A binder for this site has to cover a largely helical surface where greasy side chains lie close to charged ones, shielding the former from water without leaving the latter buried and unpaired. The target was a peptidoglycan-binding domain-containing protein from Aurantimonas, and the binder was a nanobody. All structures and binding changes here came from a computational model, and none was measured.

Target sequence: MSPTLKERDESMDVYALQIVLGALGYCTSMDGTYGRMTTNAVSHFQEKHKLPMTGEADSRTARRIKLEIQERGRRLRSAALAAGQVA

Starting nanobody: EVQLQASGGGLVQAGGSLRLSCAASRSIADILFDGWYRQAPGKQRELVASIVSDISNIYPDSVKGRFAISRDNAENTVYLQMNSLKPEDTAVYYCNTAETVTKFFWGQGTQVTVSS

Modelled complex:
Amino acid sequence: MSPTLKERDESMDVYALQIVLGALGYCTSMDGTYGRMTTNAVSHFQEKHKLPMTGEADSRTARRIKLEIQERGRRLRSAALAAGQVA
Amino acid sequence: EVQLQASGGGLVQAGGSLRLSCAASRSIADILFDGWYRQAPGKQRELVASIVSDISNIYPDSVKGRFAISRDNAENTVYLQMNSLKPEDTAVYYCNTAETVTKFFWGQGTQVTVSS
Repeated sequence: MSPTLKERDESMDVYALQIVLGALGYCTSMDGTYGRMTTNAVSHFQEKHKLPMTGEADSRTARRIKLEIQERGRRLRSAALAAGQVA
Repeated sequence: EVQLQASGGGLVQAGGSLRLSCAASRSIADILFDGWYRQAPGKQRELVASIVSDISNIYPDSVKGRFAISRDNAENTVYLQMNSLKPEDTAVYYCNTAETVTKFFWGQGTQVTVSS
């Protein structure tokens, strides 16, 4: 079961999506309501990563978001090592 | 299938500290996100702390500097350290862990009561 999150949804799952989108640099209201800002952020992410621009967080989009978070984490770690900030 | 158990709530005087625990029934190999939330009577549930994997810890201004989230992978447990507690922090606290943004596991709440 992989429910799609979409405009007008209100839930704690939407809240968690908004937190993750914020970590990727998107502005959302972070209120647990899937509004226009959340739709626009998901659409932009989809366009950037060559997914259908539905504005809806389906399982395919969710998987790609996770991969992007993981890749960004690797880049941040690599940049810290290059700057001599290894703890 | 993961079961989360939130614990560590209780009664504490204002200015005090408390540590909440959110233990998973088994390890989750590839965690995207952990979060702590609270809900006071008559209010909506709100985020108080989150870990987004390998990127950042996130706190709203109302708790920034007072609350700290952490994860112990060896114990499959996420903690919320709450310092300088205020009566306004009184709420039921909930935790979650996500594998993806559409696959979440939620714990039952634990009550925190801060007396003046």

Numbering runs sequentially along each chain, without an antibody scheme. Every swap was made in the nanobody, on the best design up to that point, called the working design.

## Ser53 to Met

The variant with Ser53 to Met, in CDR2, was predicted to keep about the starting affinity. Serine only grazed target Ile69, while methionine lay against both Ile69 and Gln70. However, binder Asp30 lost its salt bridge to target Lys66 and its hydrogen bond to Gln70, which may have offset the gain. The swap was not kept.

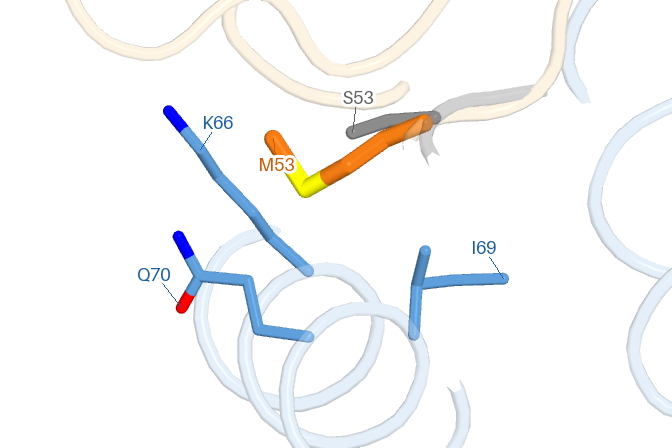
Ser53 to Met near target Lys66, Ile69 and Gln70, with the old side chain gray, the new one orange and target residues blue. In every panel, a dashed line is a polar contact in that particular model; a bond that most other predictions lack is treated as absent in the text.

## Thr102 to Pro

With Thr102 to Pro, in CDR3, the predicted bond with the target was weaker. Threonine had rested on target Leu5 and Ala62, but the proline variant could not be placed reliably, so contacts offered no explanation. Thr102 stayed.

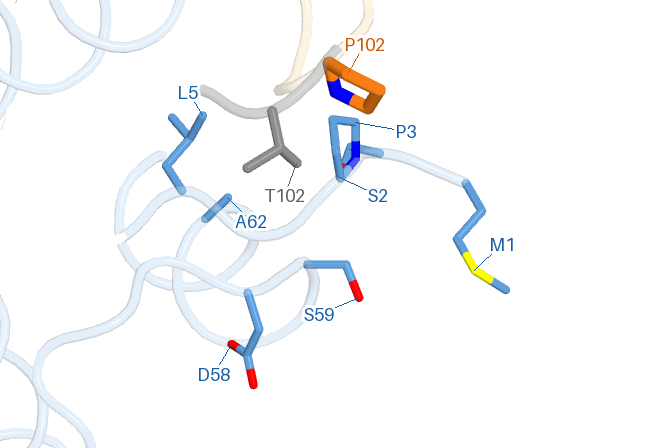
Thr102 to Pro near target Pro3, Leu5 and Ala62.

## Ile58 to His, Thr102 to Leu

Ile58 to His in CDR2, together with Thr102 to Leu, stabilized the modelled complex. Leucine kept threonine's partners and also reached target Pro3, Thr4, Ala57 and Asp58, plausibly filling a recess beside the target's loops. Ile58 had brushed target Ile19, whereas histidine made no consistent contact. Binder Asp30 again lost its salt bridge and its bond to Gln70. The swaps could not be credited separately, and both entered the working design.

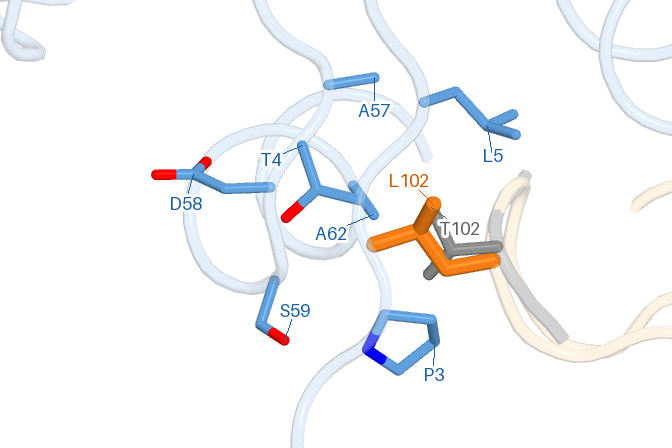
Thr102 to Leu among target Pro3, Thr4, Leu5, Ala57, Asp58 and Ala62.

## Asp30 to Thr, Glu99 to Asp, Leu102 to Tyr

Asp30 to Thr in CDR1, with Glu99 to Asp and Leu102 to Tyr in CDR3, was flagged for a large predicted affinity loss. The backbone hydrogen bonds from positions 30 and 99 to target Lys66 both disappeared. Tyrosine bonded to the backbone of target Ala57 and Asp58 but gave up leucine's contact with Pro3 and Thr4. Either loss could have mattered, and the set was dropped.

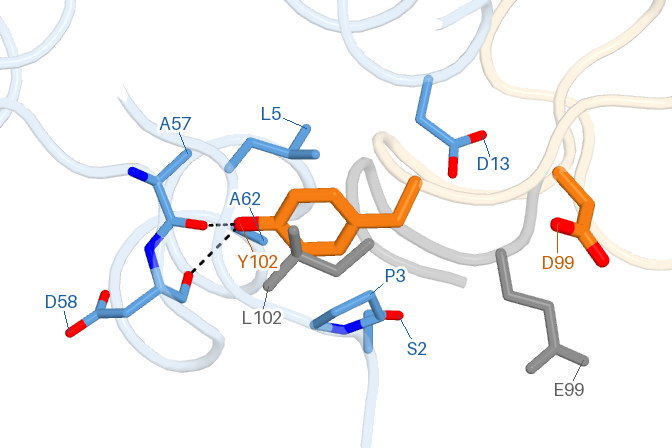
Leu102 to Tyr and Glu99 to Asp, with target Leu5, Ala57, Asp58 and Ala62.

## Ser50 to Met, Val52 to Tyr, Thr100 to Ala

The variant with Ser50 to Met and Val52 to Tyr in CDR2, plus Thr100 to Ala in CDR3, was predicted to lose much affinity. Met50 still only skimmed target Ile19, and Ala100 settled against Lys66. Tyrosine reached target Leu76 but left Val20, and the whole nanobody shifted, disrupting CDR1 contacts. The ring may have been too bulky for valine's place between the helices. None was kept.

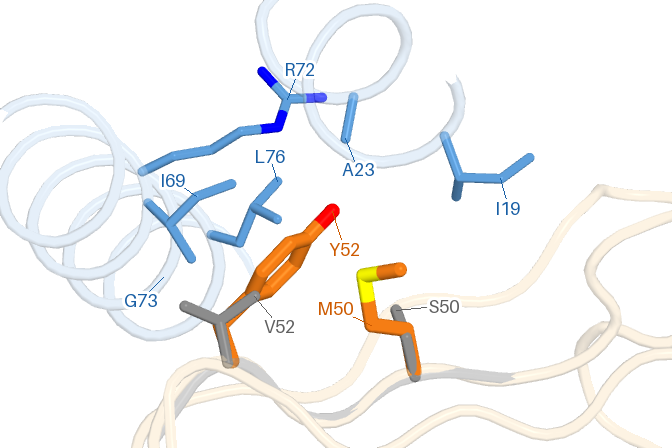
Val52 to Tyr and Ser50 to Met near target Ile19, Ala23, Ile69 and Leu76, with the old binder overlaid on the new pose.

## Val52 to Ile, Val101 to Leu

With Val52 to Ile and Val101 to Leu, the computed bond was weaker than in the working design. Ile52 traded target Ala23 for Ile19, and Leu101, in CDR3, traded Ala62 for Ala16. Both swaps preserved hydrophobicity while adding a carbon, suggesting a tight fit at one or both positions. The valines stayed.

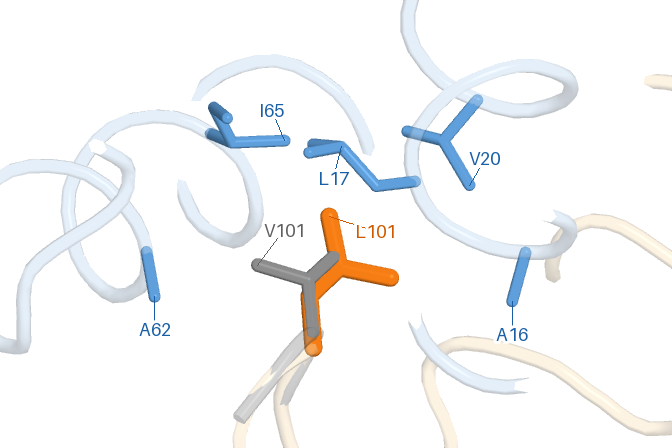
Val101 to Leu among target Ala16, Leu17, Val20, Ala62 and Ile65.

## Ile55 to Val

Ile55 to Val, in CDR2, stabilized the predicted complex and was carried forward. Valine stayed against target Arg72 and Leu76 but no longer reached Ile69. The contacts did not explain why this helped.

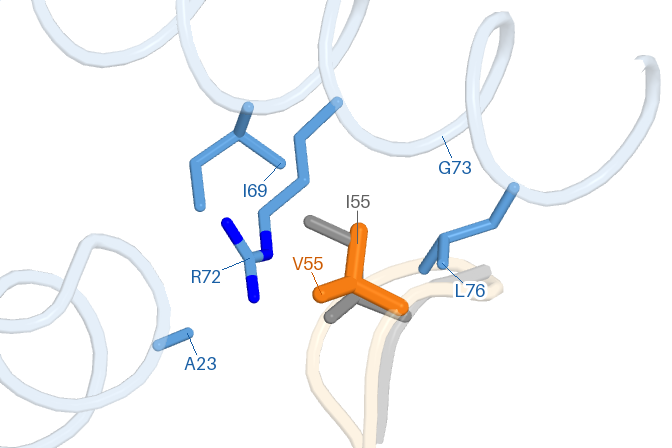
Ile55 to Val beside target Ile69, Arg72 and Leu76.

## Asp30 to Asn, Ser53 to Gly, Phe104 to His

Asp30 to Asn, Ser53 to Gly and Phe104 to His were together flagged for a large predicted affinity gain. Asn30 kept the backbone bond to target Lys66, and Gly53 remained at the fringe of Ile69. His104, in CDR3, stayed against target Asp13 but let go of Ala16. A polar ring may suit an acidic neighbor better than phenylalanine does, but the contacts changed little and no swap was isolated. All three joined the working design.

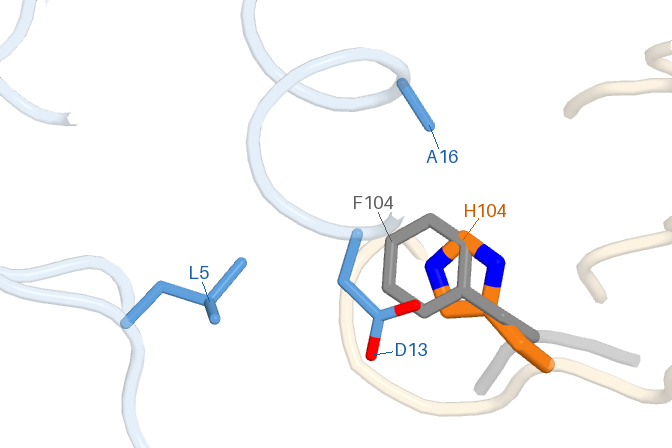
Phe104 to His beside target Leu5, Asp13 and Ala16.

## Val55 to Phe

The Val55 to Phe variant was expected to keep about the affinity of the working design. The ring added target Ile69 and Gly73 to valine's partners, Arg72 and Leu76. There was evidently room, but covering more surface brought no clear benefit, so Val55 stayed.

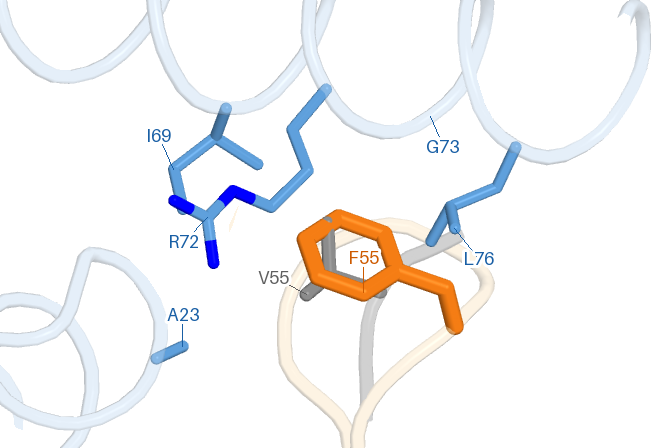
Val55 to Phe along target Ile69, Arg72, Gly73 and Leu76.

## Asn30 to His, Leu32 to Arg, Asp54 to Ser

With Asn30 to His and Leu32 to Arg in CDR1, plus Asp54 to Ser in CDR2, the modelled bond was weaker. His30 lost the backbone bond to target Lys66, and binder Glu99 exchanged its own for a salt bridge. Ser54 moved against target Gly73. Arg32 left target Val20 for Lys66 and Gln70, possibly setting like charges too close together. The set was discarded.

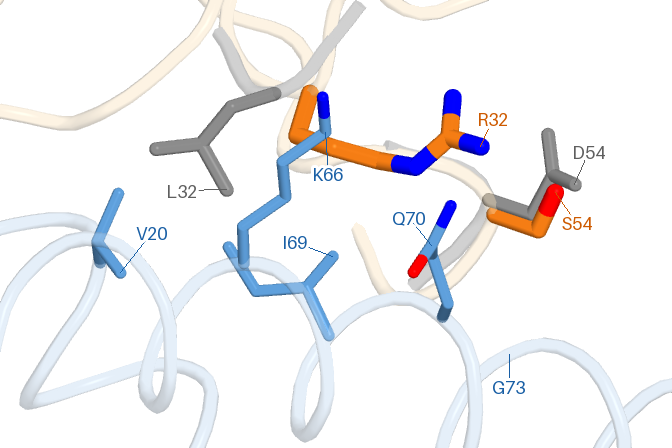
Leu32 to Arg and Asp54 to Ser near target Val20, Lys66, Ile69, Gln70 and Gly73.

## Leu102 to Gln

Leu102 to Gln greatly destabilized the predicted complex. Glutamine hydrogen-bonded to target Ser2 and the Pro3 backbone, but abandoned Thr4, Leu5, Asp58 and Ala62. This single swap suggested that polar bonds at the rim could not replace leucine's nonpolar fit within the recess. Leucine was retained.

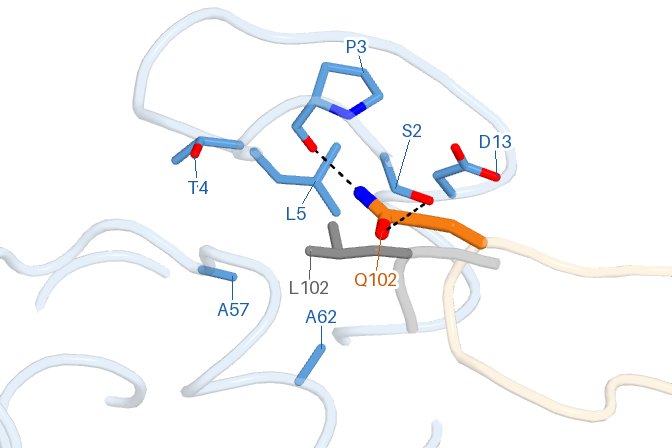
Leu102 to Gln near target Ser2, Pro3, Leu5, Asp13 and Ala62.

## Ser56 to Asp, Glu99 to Leu

Ser56 to Asp in CDR2, with Glu99 to Leu, was flagged as making little difference to predicted affinity. Position 56 stayed at the edge of target Ala23. Leu99 kept the bond to target Lys66, which ran through the binder's backbone and so needed no acidic side chain. Neither swap was adopted.

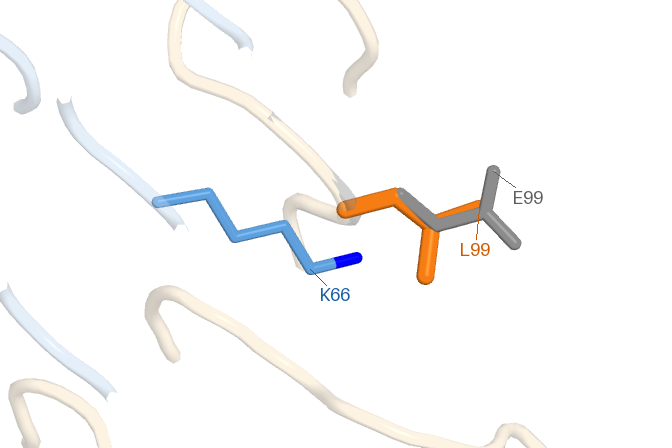
Glu99 to Leu beside target Lys66.

## Ser50 to Arg, Val101 to Pro

The variant with Ser50 to Arg and Val101 to Pro was predicted to lose a great deal of affinity. Arginine pressed against target Ile19, while binder Leu47 and Val52 lost touch with it. Proline kept target Leu17 and Ala62 but released Val20 and Ile65. Both swaps appeared to disturb hydrophobic packing, and both were dropped.

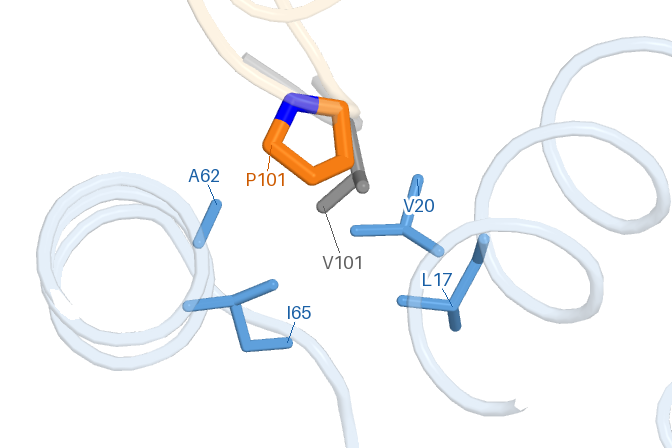
Val101 to Pro among target Leu17, Val20, Ala62 and Ile65.

## Val52 to Pro, Leu102 to Asn

With Val52 to Pro and Leu102 to Asn, the computed bond was far weaker. Proline held on to target Ile19 but lost Val20, Ala23 and Ile69. Asparagine behaved much like glutamine, bonding to the target's Pro3 backbone and leaving Leu5 and Ala62. Two nonpolar patches thus lost cover at once, a likely reason for the drop. The working design stood.

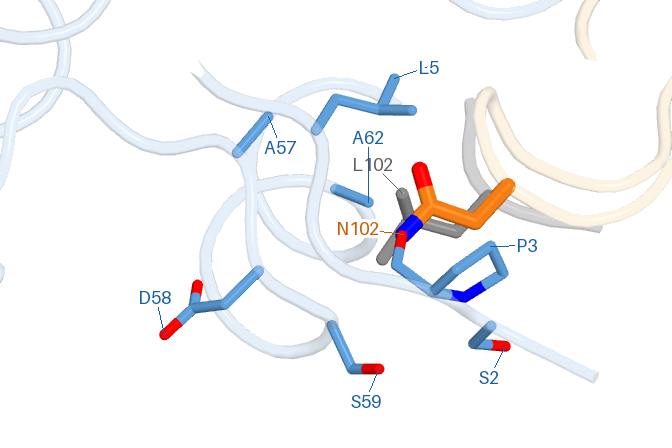
Leu102 to Asn near target Ser2, Pro3, Leu5 and Ala62.

## Leu32 to Pro

Leu32 to Pro left the modelled complex about as stable as before. Proline kept target Ile69 and exchanged Val20 for Lys66, while the backbone bond from binder Asn30 moved from Lys66 to Gln70. CDR1 seemed able to accommodate the rigid ring, but Leu32 was kept.

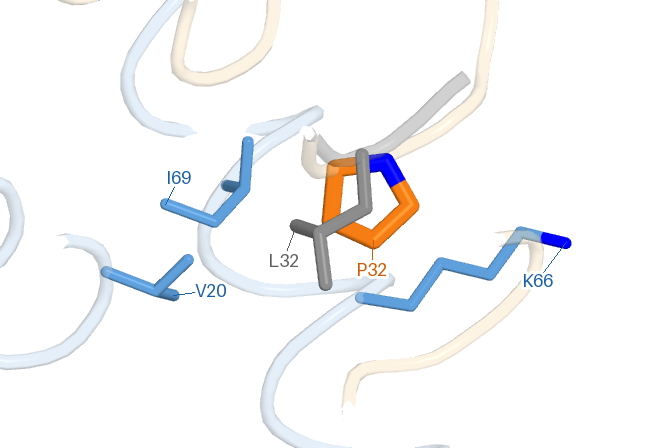
Leu32 to Pro near target Val20, Lys66 and Ile69.

## His58 to Ile

His58 to Ile, a return to the starting residue, was flagged for a large predicted affinity loss. In the working design histidine had by now settled against target Ile19. Isoleucine only grazed it, and binder Val52 lost that contact too. Histidine therefore mattered in this background, perhaps because its flat ring fitted better, and it stayed.

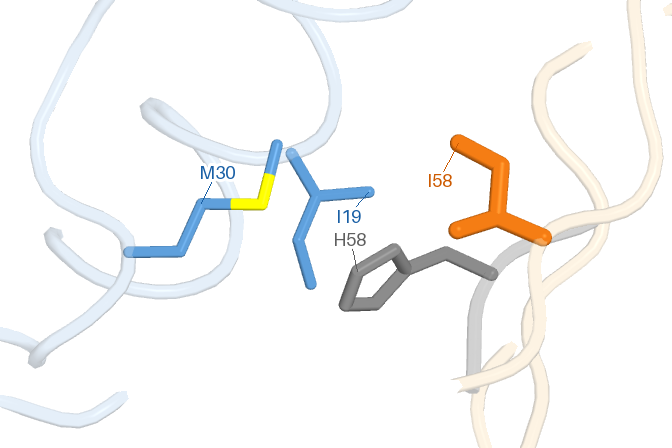
His58 to Ile near target Ile19 and Met30.

## Asn30 to Glu, Thr100 to Ile

The variant with Asn30 to Glu and Thr100 to Ile was predicted to lose affinity. Glu30 kept the backbone bond to target Lys66 without forming a salt bridge, and Ile100 made firmer contact with Ala62 and Lys66 than threonine had. These contacts did not account for the loss. Neither swap was kept.

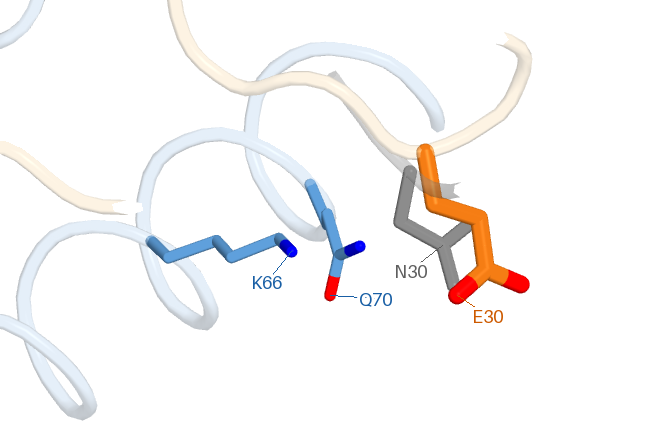
Asn30 to Glu beside target Lys66 and Gln70.

## Asn30 to Trp

With Asn30 to Trp, the predicted bond was about as strong as in the working design. Tryptophan gave up the backbone bond and instead lay across target Lys66, Ile69 and Gln70, apparently an even trade. Asn30 stayed.

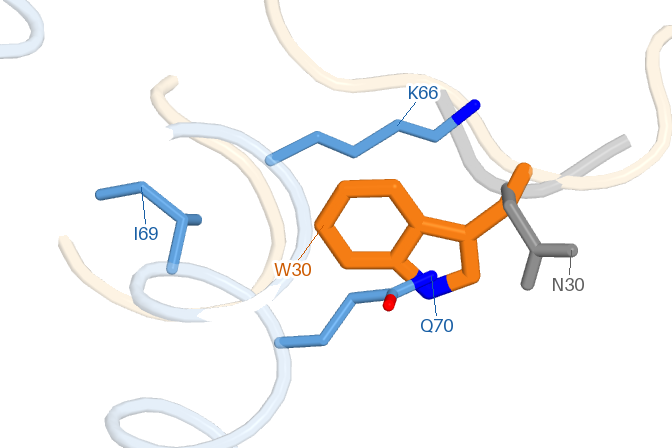
Asn30 to Trp against target Lys66, Ile69 and Gln70.

## The overall best design

The best design carried Asp30 to Asn, Ser53 to Gly, Ile55 to Val, Ile58 to His, Thr102 to Leu and Phe104 to His. It was predicted to bind far better than the start, with a confidently modelled interface.

Final nanobody: EVQLQASGGGLVQAGGSLRLSCAASRSIANILFDGWYRQAPGKQRELVASIVGDVSNHYPDSVKGRFAISRDNAENTVYLQMNSLKPEDTAVYYCNTAETVLKHFWGQGTQVTVSS

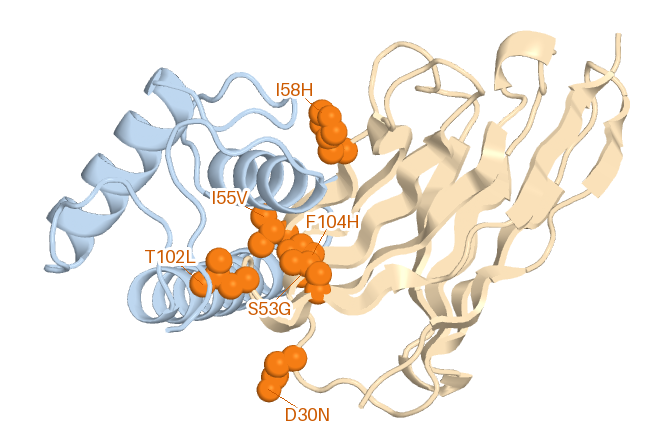
The whole final complex, with the target pale blue, the binder pale orange and the side chains that differ from the start as orange spheres.

## What this target wants

The predictions favored closely fitted nonpolar side chains at the center. On the binder, that meant leucine at 102, against target Pro3, Leu5 and Ala62, and valines at 52 and 101, on the helical patch around target Val20. Every variant that replaced one of these fared worse, although the valines were only changed alongside other swaps. Binder Phe33 and the framework residues Tyr37, Arg45, Leu47 and Trp106 covered the stretch from target Met12 to Val20, but were never varied.

Histidine was clearly favored over isoleucine at binder position 58, beside target Ile19. His104, beside target Asp13, was supported only as part of a group with Asn30 and Gly53. At 55, valine beat isoleucine and matched phenylalanine. Binder positions 30 and 99 held target Lys66 through their backbones and needed no negative charge.

The predictions argued against amides or proline at 102 and, less directly, against added bulk or proline at 52 and 101 and arginine at 32 or 50. Extra contact at the edges, through larger side chains at 30, 53 or 55, brought no clear predicted gain.